# Reshaping a Nanobody Surface Against a LytTR-Type Domain

The target is the HTH LytTR-type domain-containing protein from *Jiulongibacter sediminis*; LytTR domains are best known for binding DNA. The binder is a nanobody, a single antibody domain that reaches its target mainly through three loops, CDR1, CDR2 and CDR3. Every structure and every verdict on binding below came from computation, not from a measurement.

Target sequence: MSNGNSINCKMQTNMKTSIHVGGRMAFNPTEIAWLEADINYTRIHLISGRKTVVATTLGVLEERFKAYGFVRPNRKAVVNKQFILKTEEKSLLLKDQTQLTISRRREVVL

Starting nanobody, the first template: QVQLQESGGGLVQAGGSLTLSCAVSGLTPNIAAVGWFRQAPGKEREFVAAISWNGGSTYYTDSVKGRFTISRDNAKNTVFLQMNSLKPEDTAVYYCAATDIFIESRRGRAEFYDYWGQGTQVTVSS

A model of the two together, with the target as the first chain:
């Protein structure tokens, strides 16, 4: 009885999980630093510093990565929490020195 | 929602000084950086200076470095551009702009700024 329950609670972060992002590409969530909305595309910023673009919308990708420790601080960005260097009251500093606002999305939505 | 309003432009003799102000307002003004851009008649809009909101890092285009200083009021949401040793080629409409995402390598690219003021004219006579 107890042998299965504790194992089932562990969040998956292993190297074997790949999430499709479009353009016949898939990435392990640990490879992705953050996702940026462009007008017609989503720009994927990899931990390596490489960047690529896909036609899949930021909102769709947000949902796909939700379970893997990604958060959406504002309308234009979805961020791997592991790539956050510092959290301020209204902003995030990322490990590549990118600064992002934290929107009051809950106040607007509510 | 963020609104920007420039002030402080005018006519000044070469060698003179002006201070431009950019008041940042709105229901919940939350921005990552402010930049100044300028546009002379018949020319493309060009980057002048930027300041990040947290940490206060400053950036300048080469032609104004050492003459212009960008700064931020600690108590107010106001950004200043102090312009010294003005030259006729500094004549332009000056715009302040703000962005929700600041990436240093994009500091001078106007398309990455989300909010724009109406502009203030600076004219430097010889």
């Amino acid at each position: 009885m107890s042998n299965g329950n504790s194992i089932n609670c562990k969040m998956q972060t292993n190297m074997k999980t790949s999430i499709h992002v479009g353009g016949r590409m898939a990435f392990n969530p640990t490879e992705i630093a953050w996702l940026e909305a462009d007008i017609n595309y989503t720009r994927i910023h990899l931990i390596s510093g490489r960047k690529t673009v896909v036609a899949t919308t930021l909102g769709v990708l947000e949902e796909r990565f939700k379970a893997y420790g990604f958060v959406r601080p504002n309308r234009k960005a979805v961020v791997n929490k592991q790539f956050i260097l510092k959290t301020e009251e209204k902003s995030l500093l990322l490990k590549d020195q990118t600064q992002l606002t934290i929107s009051r999305r809950r106040e607007v939505v509510l | 929602q963020v609104q920007l309003q420039e002030s402080g432009g005018g006519l000044v003799q070469a060698g003179g000084s002006l201070t431009l102000s950019c008041a940042v307002s709105g229901l919940t003004p939350n921005i990552a950086a402010v930049g100044w851009f300028r546009q002379a008649p018949g020319k493309e809009r060009e980057f002048v200076a930027a300041i990040s909101w947290n940490g206060g890092s400053t950036y300048y285009t080469d032609s104004v470095k050492g003459r212009f200083t960008i700064s931020r009021d600690n108590a107010k949401n106001t950004v200043f551009l102090q312009m010294n040793s003005l030259k006729p080629e500094d004549t332009a409409v000056y715009y302040c702009a703000a962005t929700d995402i600041f990436i240093e390598s994009r500091r001078g690219r106007a398309e990455f700024y989300d909010y724009w003021g109406q502009g203030t004219q600076v004219t430097v006579s010889s």

Residues are numbered sequentially along each chain, so the nanobody numbers follow no antibody scheme.

The site posed a mixed chemical problem. The target's strands offered greasy surface at W34, L92, L93 and L100, but charged residues were threaded through it: E36 and E88 were acidic, while R43, R75, K76, K86, K90 and R104 were basic. A binder had to cover the greasy parts without stranding a charge. In the starting model, the nanobody's CDR3 did much of this work. I101 and I103 lay against W34, R106 paired with E36, and D114 paired with K76. CDR1 sat near K90, T101 and R104, and N54 in CDR2 reached S91 and Q99.

Each design below changed the current template, and a design replaced it only if it was predicted to bind better.

## F102L

F102 sat in the middle of the binder's CDR3, where its backbone hydrogen-bonded with the backbone of target Q99. The substitution exchanged an aromatic ring for a smaller, branched greasy chain. Introduced into the binder, F102L gave a predicted affinity that was badly compromised, and the template stayed as it was. The model found no reliable placement for L102, so the contacts could not explain the loss.

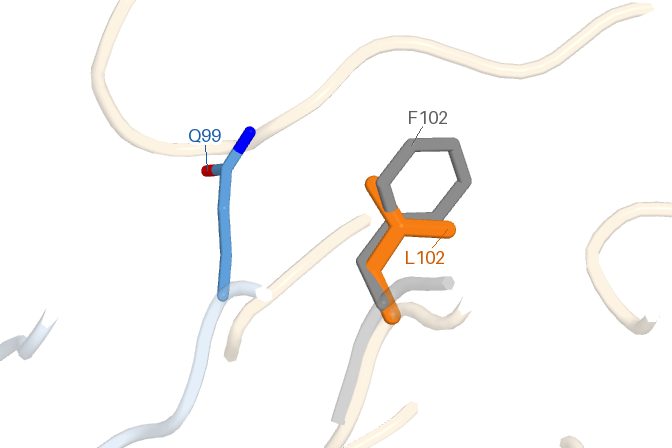
F102L beside target residue Q99, with the old side chain in gray, the new one in orange and the target in blue. These views use one predicted model apiece and draw its polar contacts as dashes; the description keeps to bonds found in a majority of the models.

## I103F

The neighboring CDR3 residue, I103, rested against W34 and T98 of the target. Phenylalanine kept the greasy character but added bulk and a flat ring. Computed scoring of I103F against the target placed it far below the template, which was retained. No dependable pose emerged for F103; the larger side chain may simply have been too big for the space.

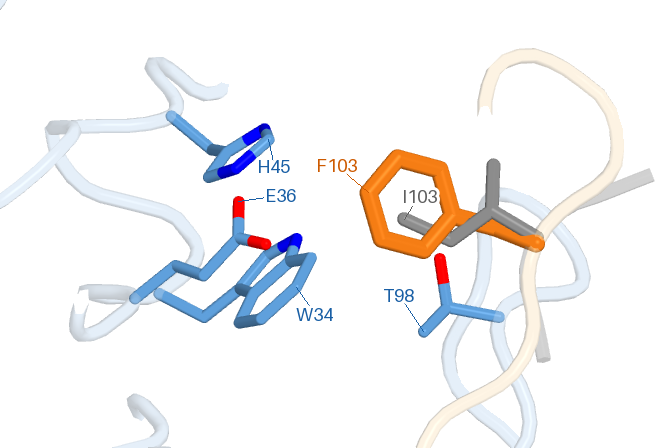
I103F near target residues W34, E36, H45 and T98.

## F102V

This design returned to F102 and its backbone pairing with Q99, now with valine, which is smaller still than leucine. It was through F102V that the binder was modified, and its predicted affinity for the target fell steeply. The template was kept. V102 had no trustworthy placement either. Leucine and valine both lack an aromatic ring, so the ring may matter here, although the listed contacts did not show how.

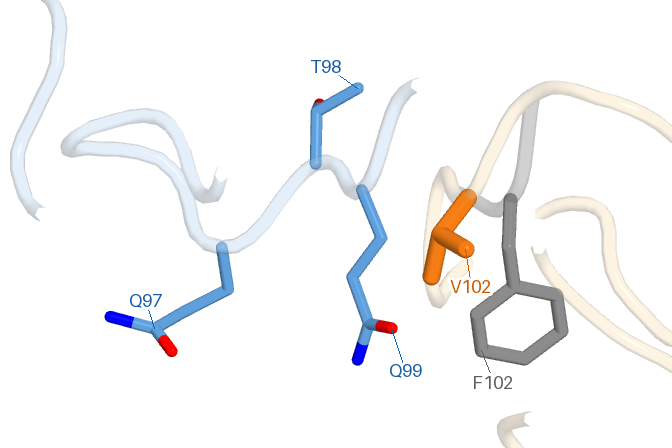
F102V laid onto the earlier design's pose, with target residues Q97, T98 and Q99.

## D114T

D114, late in CDR3, formed a salt bridge with the target's K76. Threonine is polar but carries no charge. The D114T variant's affinity for the target was estimated to be lower than that of the template, which went forward unchanged. T114 could not be placed with confidence, but losing the negative charge opposite a lysine is a plausible cause.

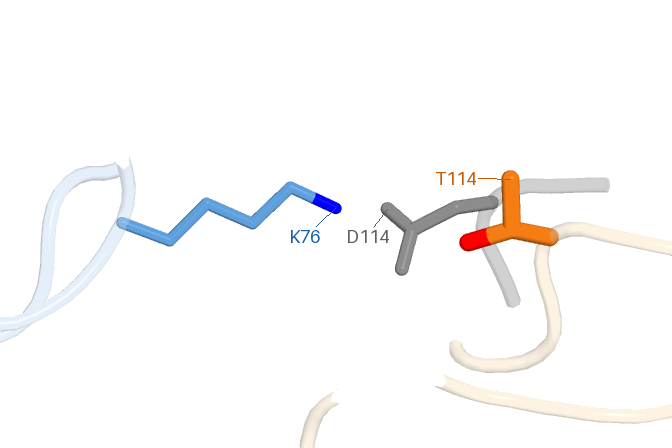
D114T near target residue K76.

## N54F

In CDR2, N54 hydrogen-bonded to S91 and, through its backbone, to Q99. Phenylalanine replaced a small polar side chain with a large greasy one. Against the target, the N54F variant was predicted to perform better than the template, and it became the new template. F54 kept the backbone bond to Q99 and spread over K86, E88, S91, L92, L93 and Q99. The likely gain was greasy contact with the two leucines.

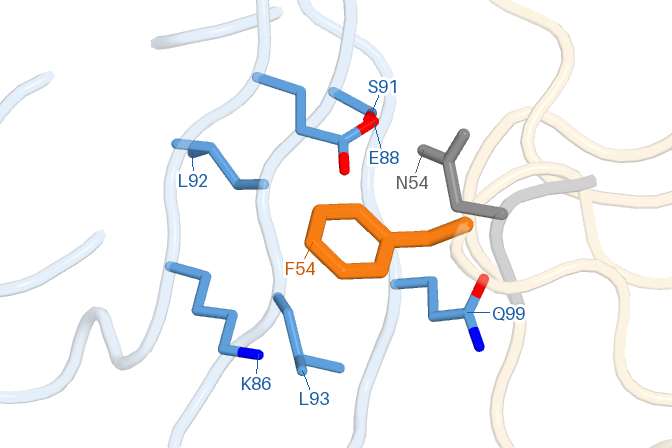
N54F over target residues K86, E88, S91, L92, L93 and Q99.

## I101A

I101 in CDR3 lay against W34, K76 and L100 of the target. Alanine cut that side chain down to a single methyl group. What the I101A variant did to predicted binding, relative to the template, was reduce it greatly, so I101 stayed. The whole pose shifted: A101 met N74 and K76 instead, and F54 lost E88, L92 and L93. New contacts appeared, including a salt bridge from D100 to R75, but they apparently did not make up for the lost greasy surface.

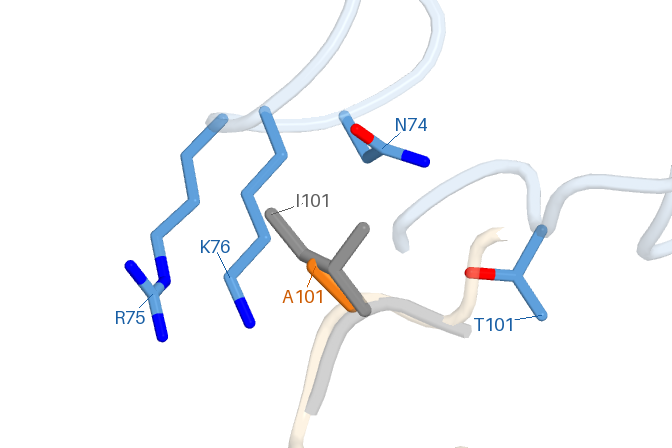
I101A, with the old binder laid onto the new pose, near target residues N74, R75, K76 and T101.

## F54H

The template now carried F54, which covered the patch from K86 to L93 along with Q99. Histidine kept a ring but made it smaller and more polar. Introduced into the binder, F54H gave a predicted affinity that was compromised, and F54 was retained. H54 gained a hydrogen bond to S91 and kept its backbone bond to Q99, but it no longer touched K86 or L92. A polar ring probably suited this partly greasy patch less well.

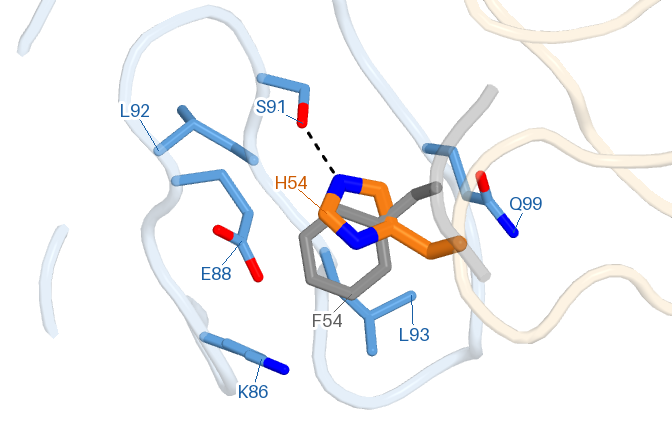
F54H near target residues K86, E88, S91, L92, L93 and Q99.

## F54M

The same position was then given methionine, a flexible, unbranched greasy chain in place of the ring. Computed scoring of F54M against the target placed it above the template, so M54 was carried forward. M54 still covered K86, E88, L92, L93 and Q99 and kept the backbone bond to Q99, giving up only S91. Its flexibility may have helped it fit, though the contact list alone did not account for the gain.

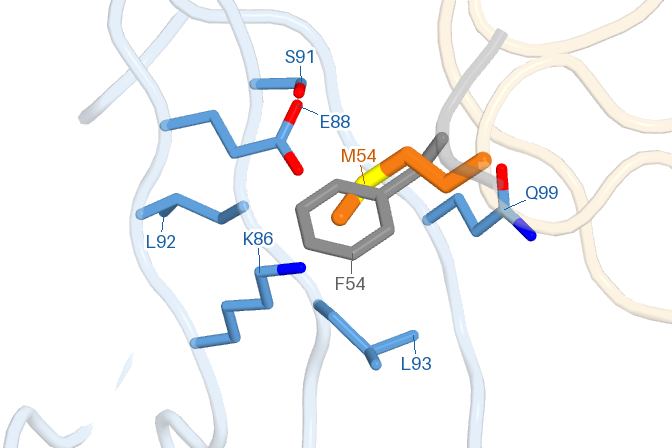
F54M near target residues K86, E88, S91, L92, L93 and Q99.

## N30S with D100R

Two substitutions came together. N30 in CDR1 touched K90 and T101 and hydrogen-bonded to the backbone of I102, while D100 in CDR3 shared a backbone-to-backbone bond with T101. It was through N30S and D100R that the binder was modified, and its predicted affinity for the target fell sharply; neither was kept. S30 retained only a slight contact with T101, and R100 brought its positive charge close to K76. Either change could have contributed, and this design could not separate them.

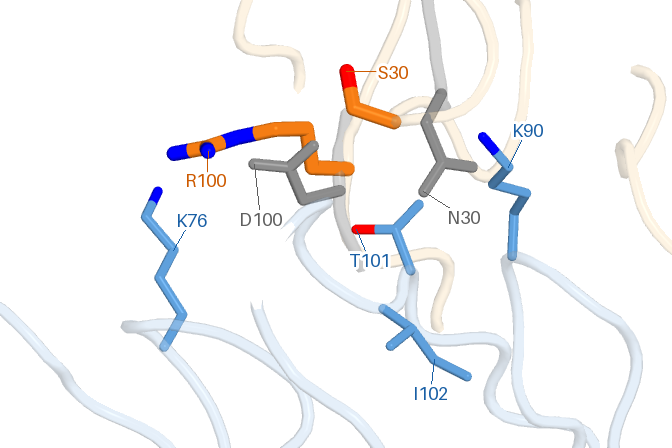
N30S and D100R near target residues K76, K90, T101 and I102.

## M54N with T99L

This pair put asparagine back at position 54, where M54 covered the leucine patch, and changed T99 in CDR3, which had no steady contact with the target. The variant's affinity for the target was estimated to be far lower than that of the template, which remained in place. N54 kept only its backbone bond to Q99, and L99 found no steady partner. The lost greasy cover was a likely factor, but the effect of T99L was not isolated.

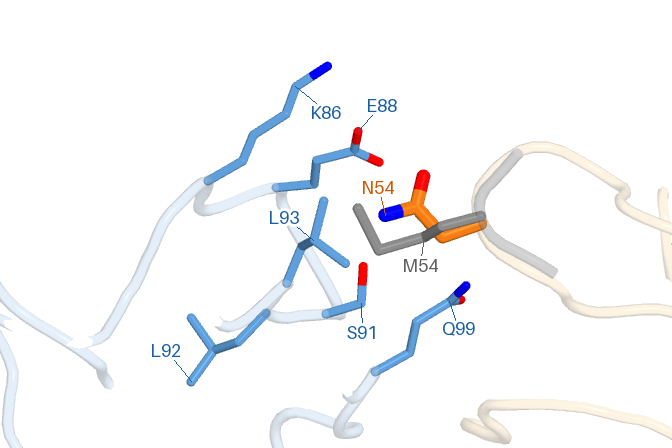
M54N near target residues K86, E88, S91, L92, L93 and Q99.

## N30R

N30, with its contacts to K90, T101 and the backbone of I102, was exchanged for a long, positively charged arginine. Against the target, the N30R variant was predicted to perform about on par with the template, and N30 was retained. R30 kept the old contacts, added S103, R104 and E107, and formed a salt bridge with E107. That new pairing may have been offset by placing a positive charge near K90 and R104.

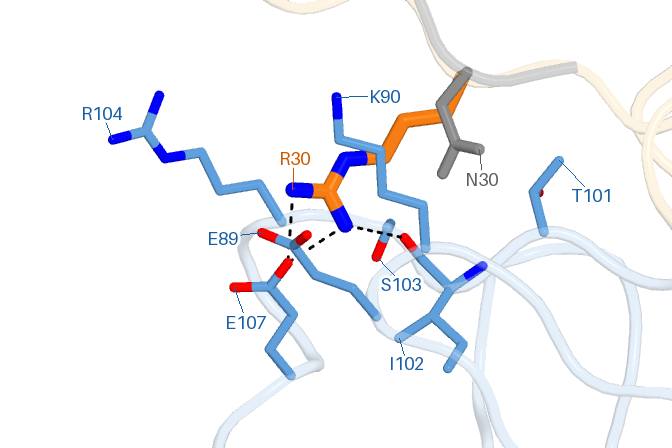
N30R near target residues E89, K90, T101, I102, S103, R104 and E107.

## T28D with I101L

T28 in CDR1 made only a marginal contact with R104, while I101 lay against W34, K76 and L100. The pair introduced a negative charge at the first position and a differently branched greasy chain at the second. What the T28D and I101L variant did to predicted binding, relative to the template, was improve it, and both changes were carried forward. D28 formed salt bridges with K90 and R104, while L101 kept its partners and added E36. Both changes suited their surroundings, but the gain could not be assigned to either one.

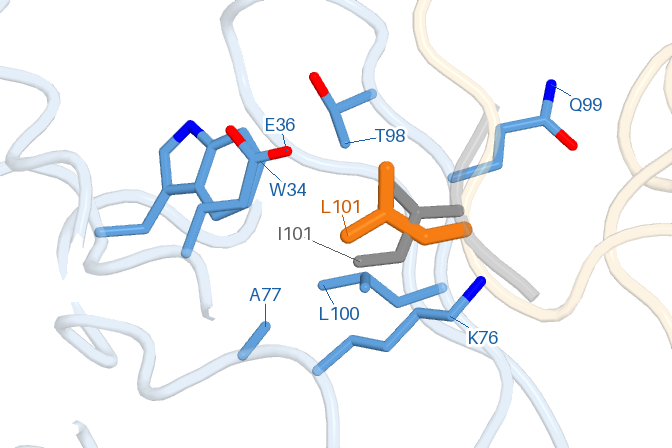
I101L near target residues W34, E36, K76, A77, T98, Q99 and L100.

## R106Q

R106 in CDR3 formed a salt bridge with E36, although it also sat near the like-charged R43. Glutamine removed the charge and kept a polar side chain. Introduced into the binder, R106Q gave a predicted affinity that was compromised, so R106 stayed. Q106 made no steady contact, which suggests that the pairing with E36 was worth more than relief from R43.

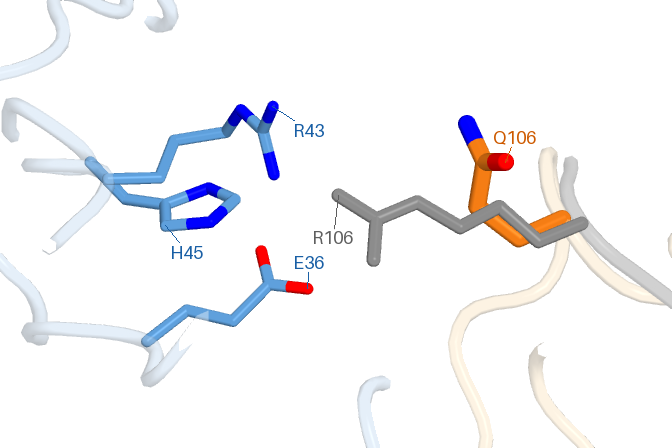
R106Q near target residues E36, R43 and H45.

## F112D

F112, also in CDR3, made only glancing contact with E36 and K76. Aspartate replaced its greasy ring with a small, negatively charged group. Computed scoring of F112D against the target placed it above the template, and D112 became part of the new one. The backbone at D112 now hydrogen-bonded to K76. A negative charge near that lysine may have helped, but no salt bridge appeared, so the gain was only partly explained.

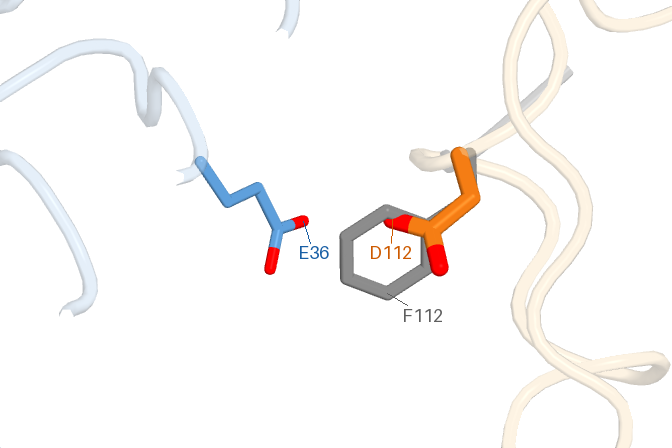
F112D near target residue E36.

## D114G

In the current template, D114 formed salt bridges with both R75 and K76. Glycine removed the side chain altogether. It was through D114G that the binder was modified, and its predicted affinity for the target dropped heavily; D114 was kept. G114 made no steady contact. D100 picked up a salt bridge with K76, but this evidently did not compensate for the charge lost at 114.

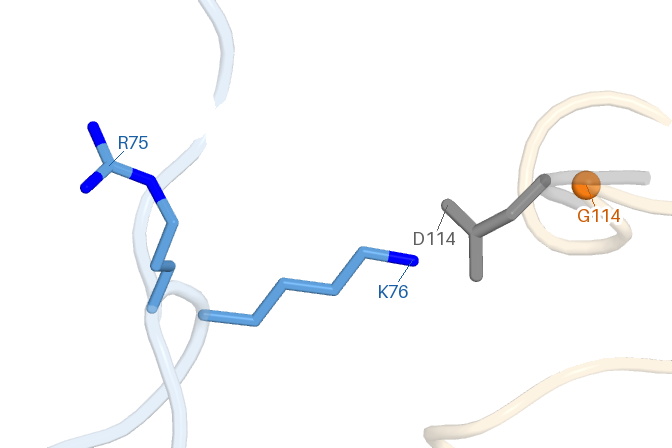
D114G near target residues R75 and K76.

## D114N

Asparagine is close to aspartate in size but has no charge, so this design tested the charge of D114 more directly. The D114N variant's affinity for the target was estimated to be lower than that of the template, and D114 stayed. N114 kept a hydrogen bond to K76 but lost both salt bridges. A polar side chain of similar size seemed a poor substitute for a full negative charge.

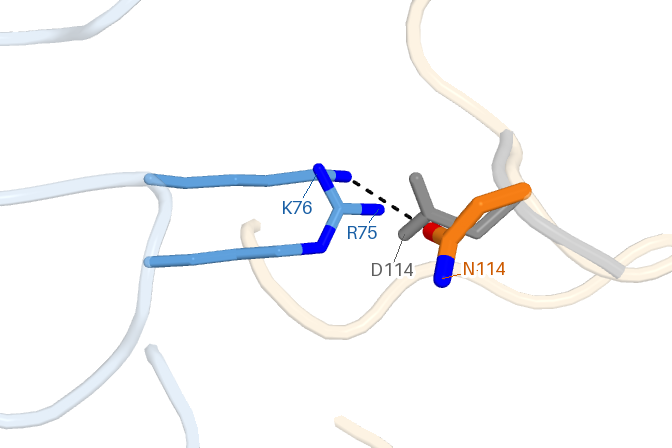
D114N near target residues R75 and K76.

## A32R

A32 in CDR1 was a small residue resting against Q99. Arginine made it long and positively charged. Against the target, the A32R variant was predicted to perform far worse than the template, which was left unchanged. R32 had no reliable placement, so the contacts were silent; its bulk, its charge or both may have been unwelcome.

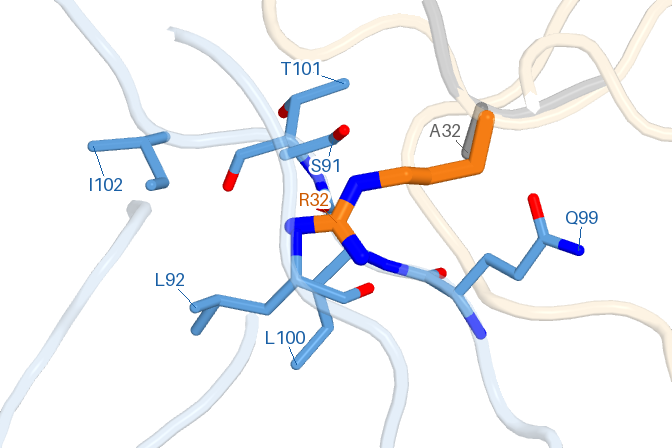
A32R laid onto the earlier design's pose, near target residues S91, L92, Q99, L100, T101 and I102.

## D28L

D28 formed salt bridges with K90 and R104 and also lay against R104. Leucine exchanged the charge for a greasy chain. What the D28L variant did to predicted binding, relative to the template, was essentially nothing, and D28 was retained. L28 still rested against R104 but made no salt bridge. The charge at this position therefore seemed to add little that leucine's contact could not replace.

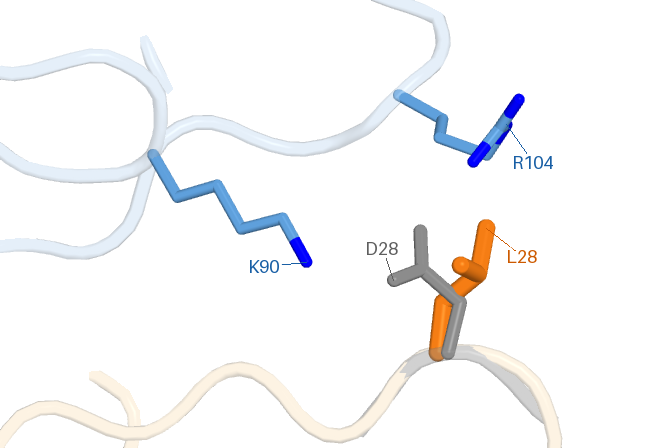
D28L near target residues K90 and R104.

## A32V

Valine enlarged A32 only modestly and kept it greasy. Introduced into the binder, A32V gave a predicted affinity that was roughly conserved, and A32 remained. V32 touched L100 and T101 as well as Q99, while L101 lost its contact with L100 and D100 its backbone bond to N74. These gains and losses may have balanced out.

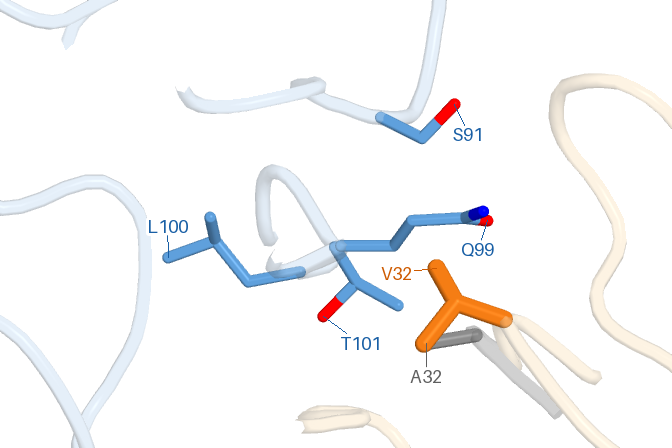
A32V near target residues S91, Q99, L100 and T101.

## The best design

The best design overall was the template that came out of F112D. It differed from the starting nanobody by T28D, N54M, I101L and F112D, and it was predicted to bind far better than that start.

Final nanobody: QVQLQESGGGLVQAGGSLTLSCAVSGLDPNIAAVGWFRQAPGKEREFVAAISWMGGSTYYTDSVKGRFTISRDNAKNTVFLQMNSLKPEDTAVYYCAATDLFIESRRGRAEDYDYWGQGTQVTVSS

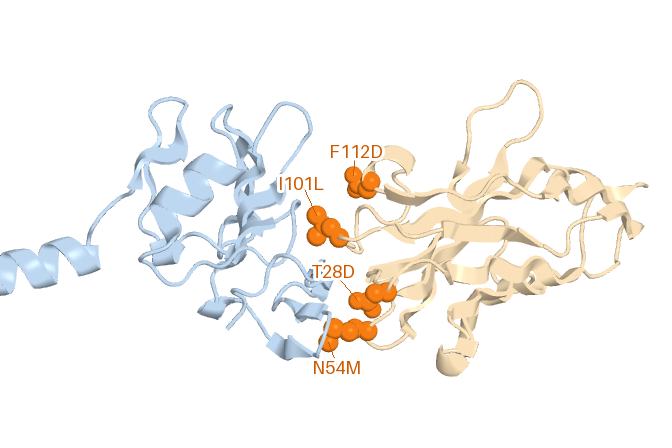
The whole final complex, with the target in pale blue, the binder in pale orange and the changed side chains as orange spheres.

## What this target wants from a binder

The predictions favored a binder that matched greasy surface with greasy side chains and answered each charge with its opposite. Position 54 showed this most fully. The patch around L92 and L93 favored methionine, then phenylalanine, over histidine, and asparagine did poorly there, although its return came with a second change. Position 101, facing W34 and L100, needed a sizeable greasy chain: alanine was predicted to be far worse, while leucine was part of a pair that improved the design.

Charge mattered most clearly at position 114. Threonine, asparagine and glycine were all predicted to be worse than aspartate, which faced K76 and later R75 as well. R106 was favored opposite E36. Aspartate at 112 helped, for reasons only partly visible. At 28, aspartate and leucine came out about level, so a salt bridge there looked optional.

Position 102 favored phenylalanine over leucine and valine, and position 103 favored isoleucine over phenylalanine. Position 32 tolerated alanine or valine but not arginine. Position 30 accepted asparagine or arginine, while serine there was tried only alongside D100R, so its own effect remains unknown.

The predictions therefore advise against shrinking the greasy residue at 101, putting polar side chains over the leucine patch, neutralizing D114 or R106, and forcing bulk into 103 or a long charged chain into 32. Positive charge near K76 also deserves caution, though the one design that tried it carried another change.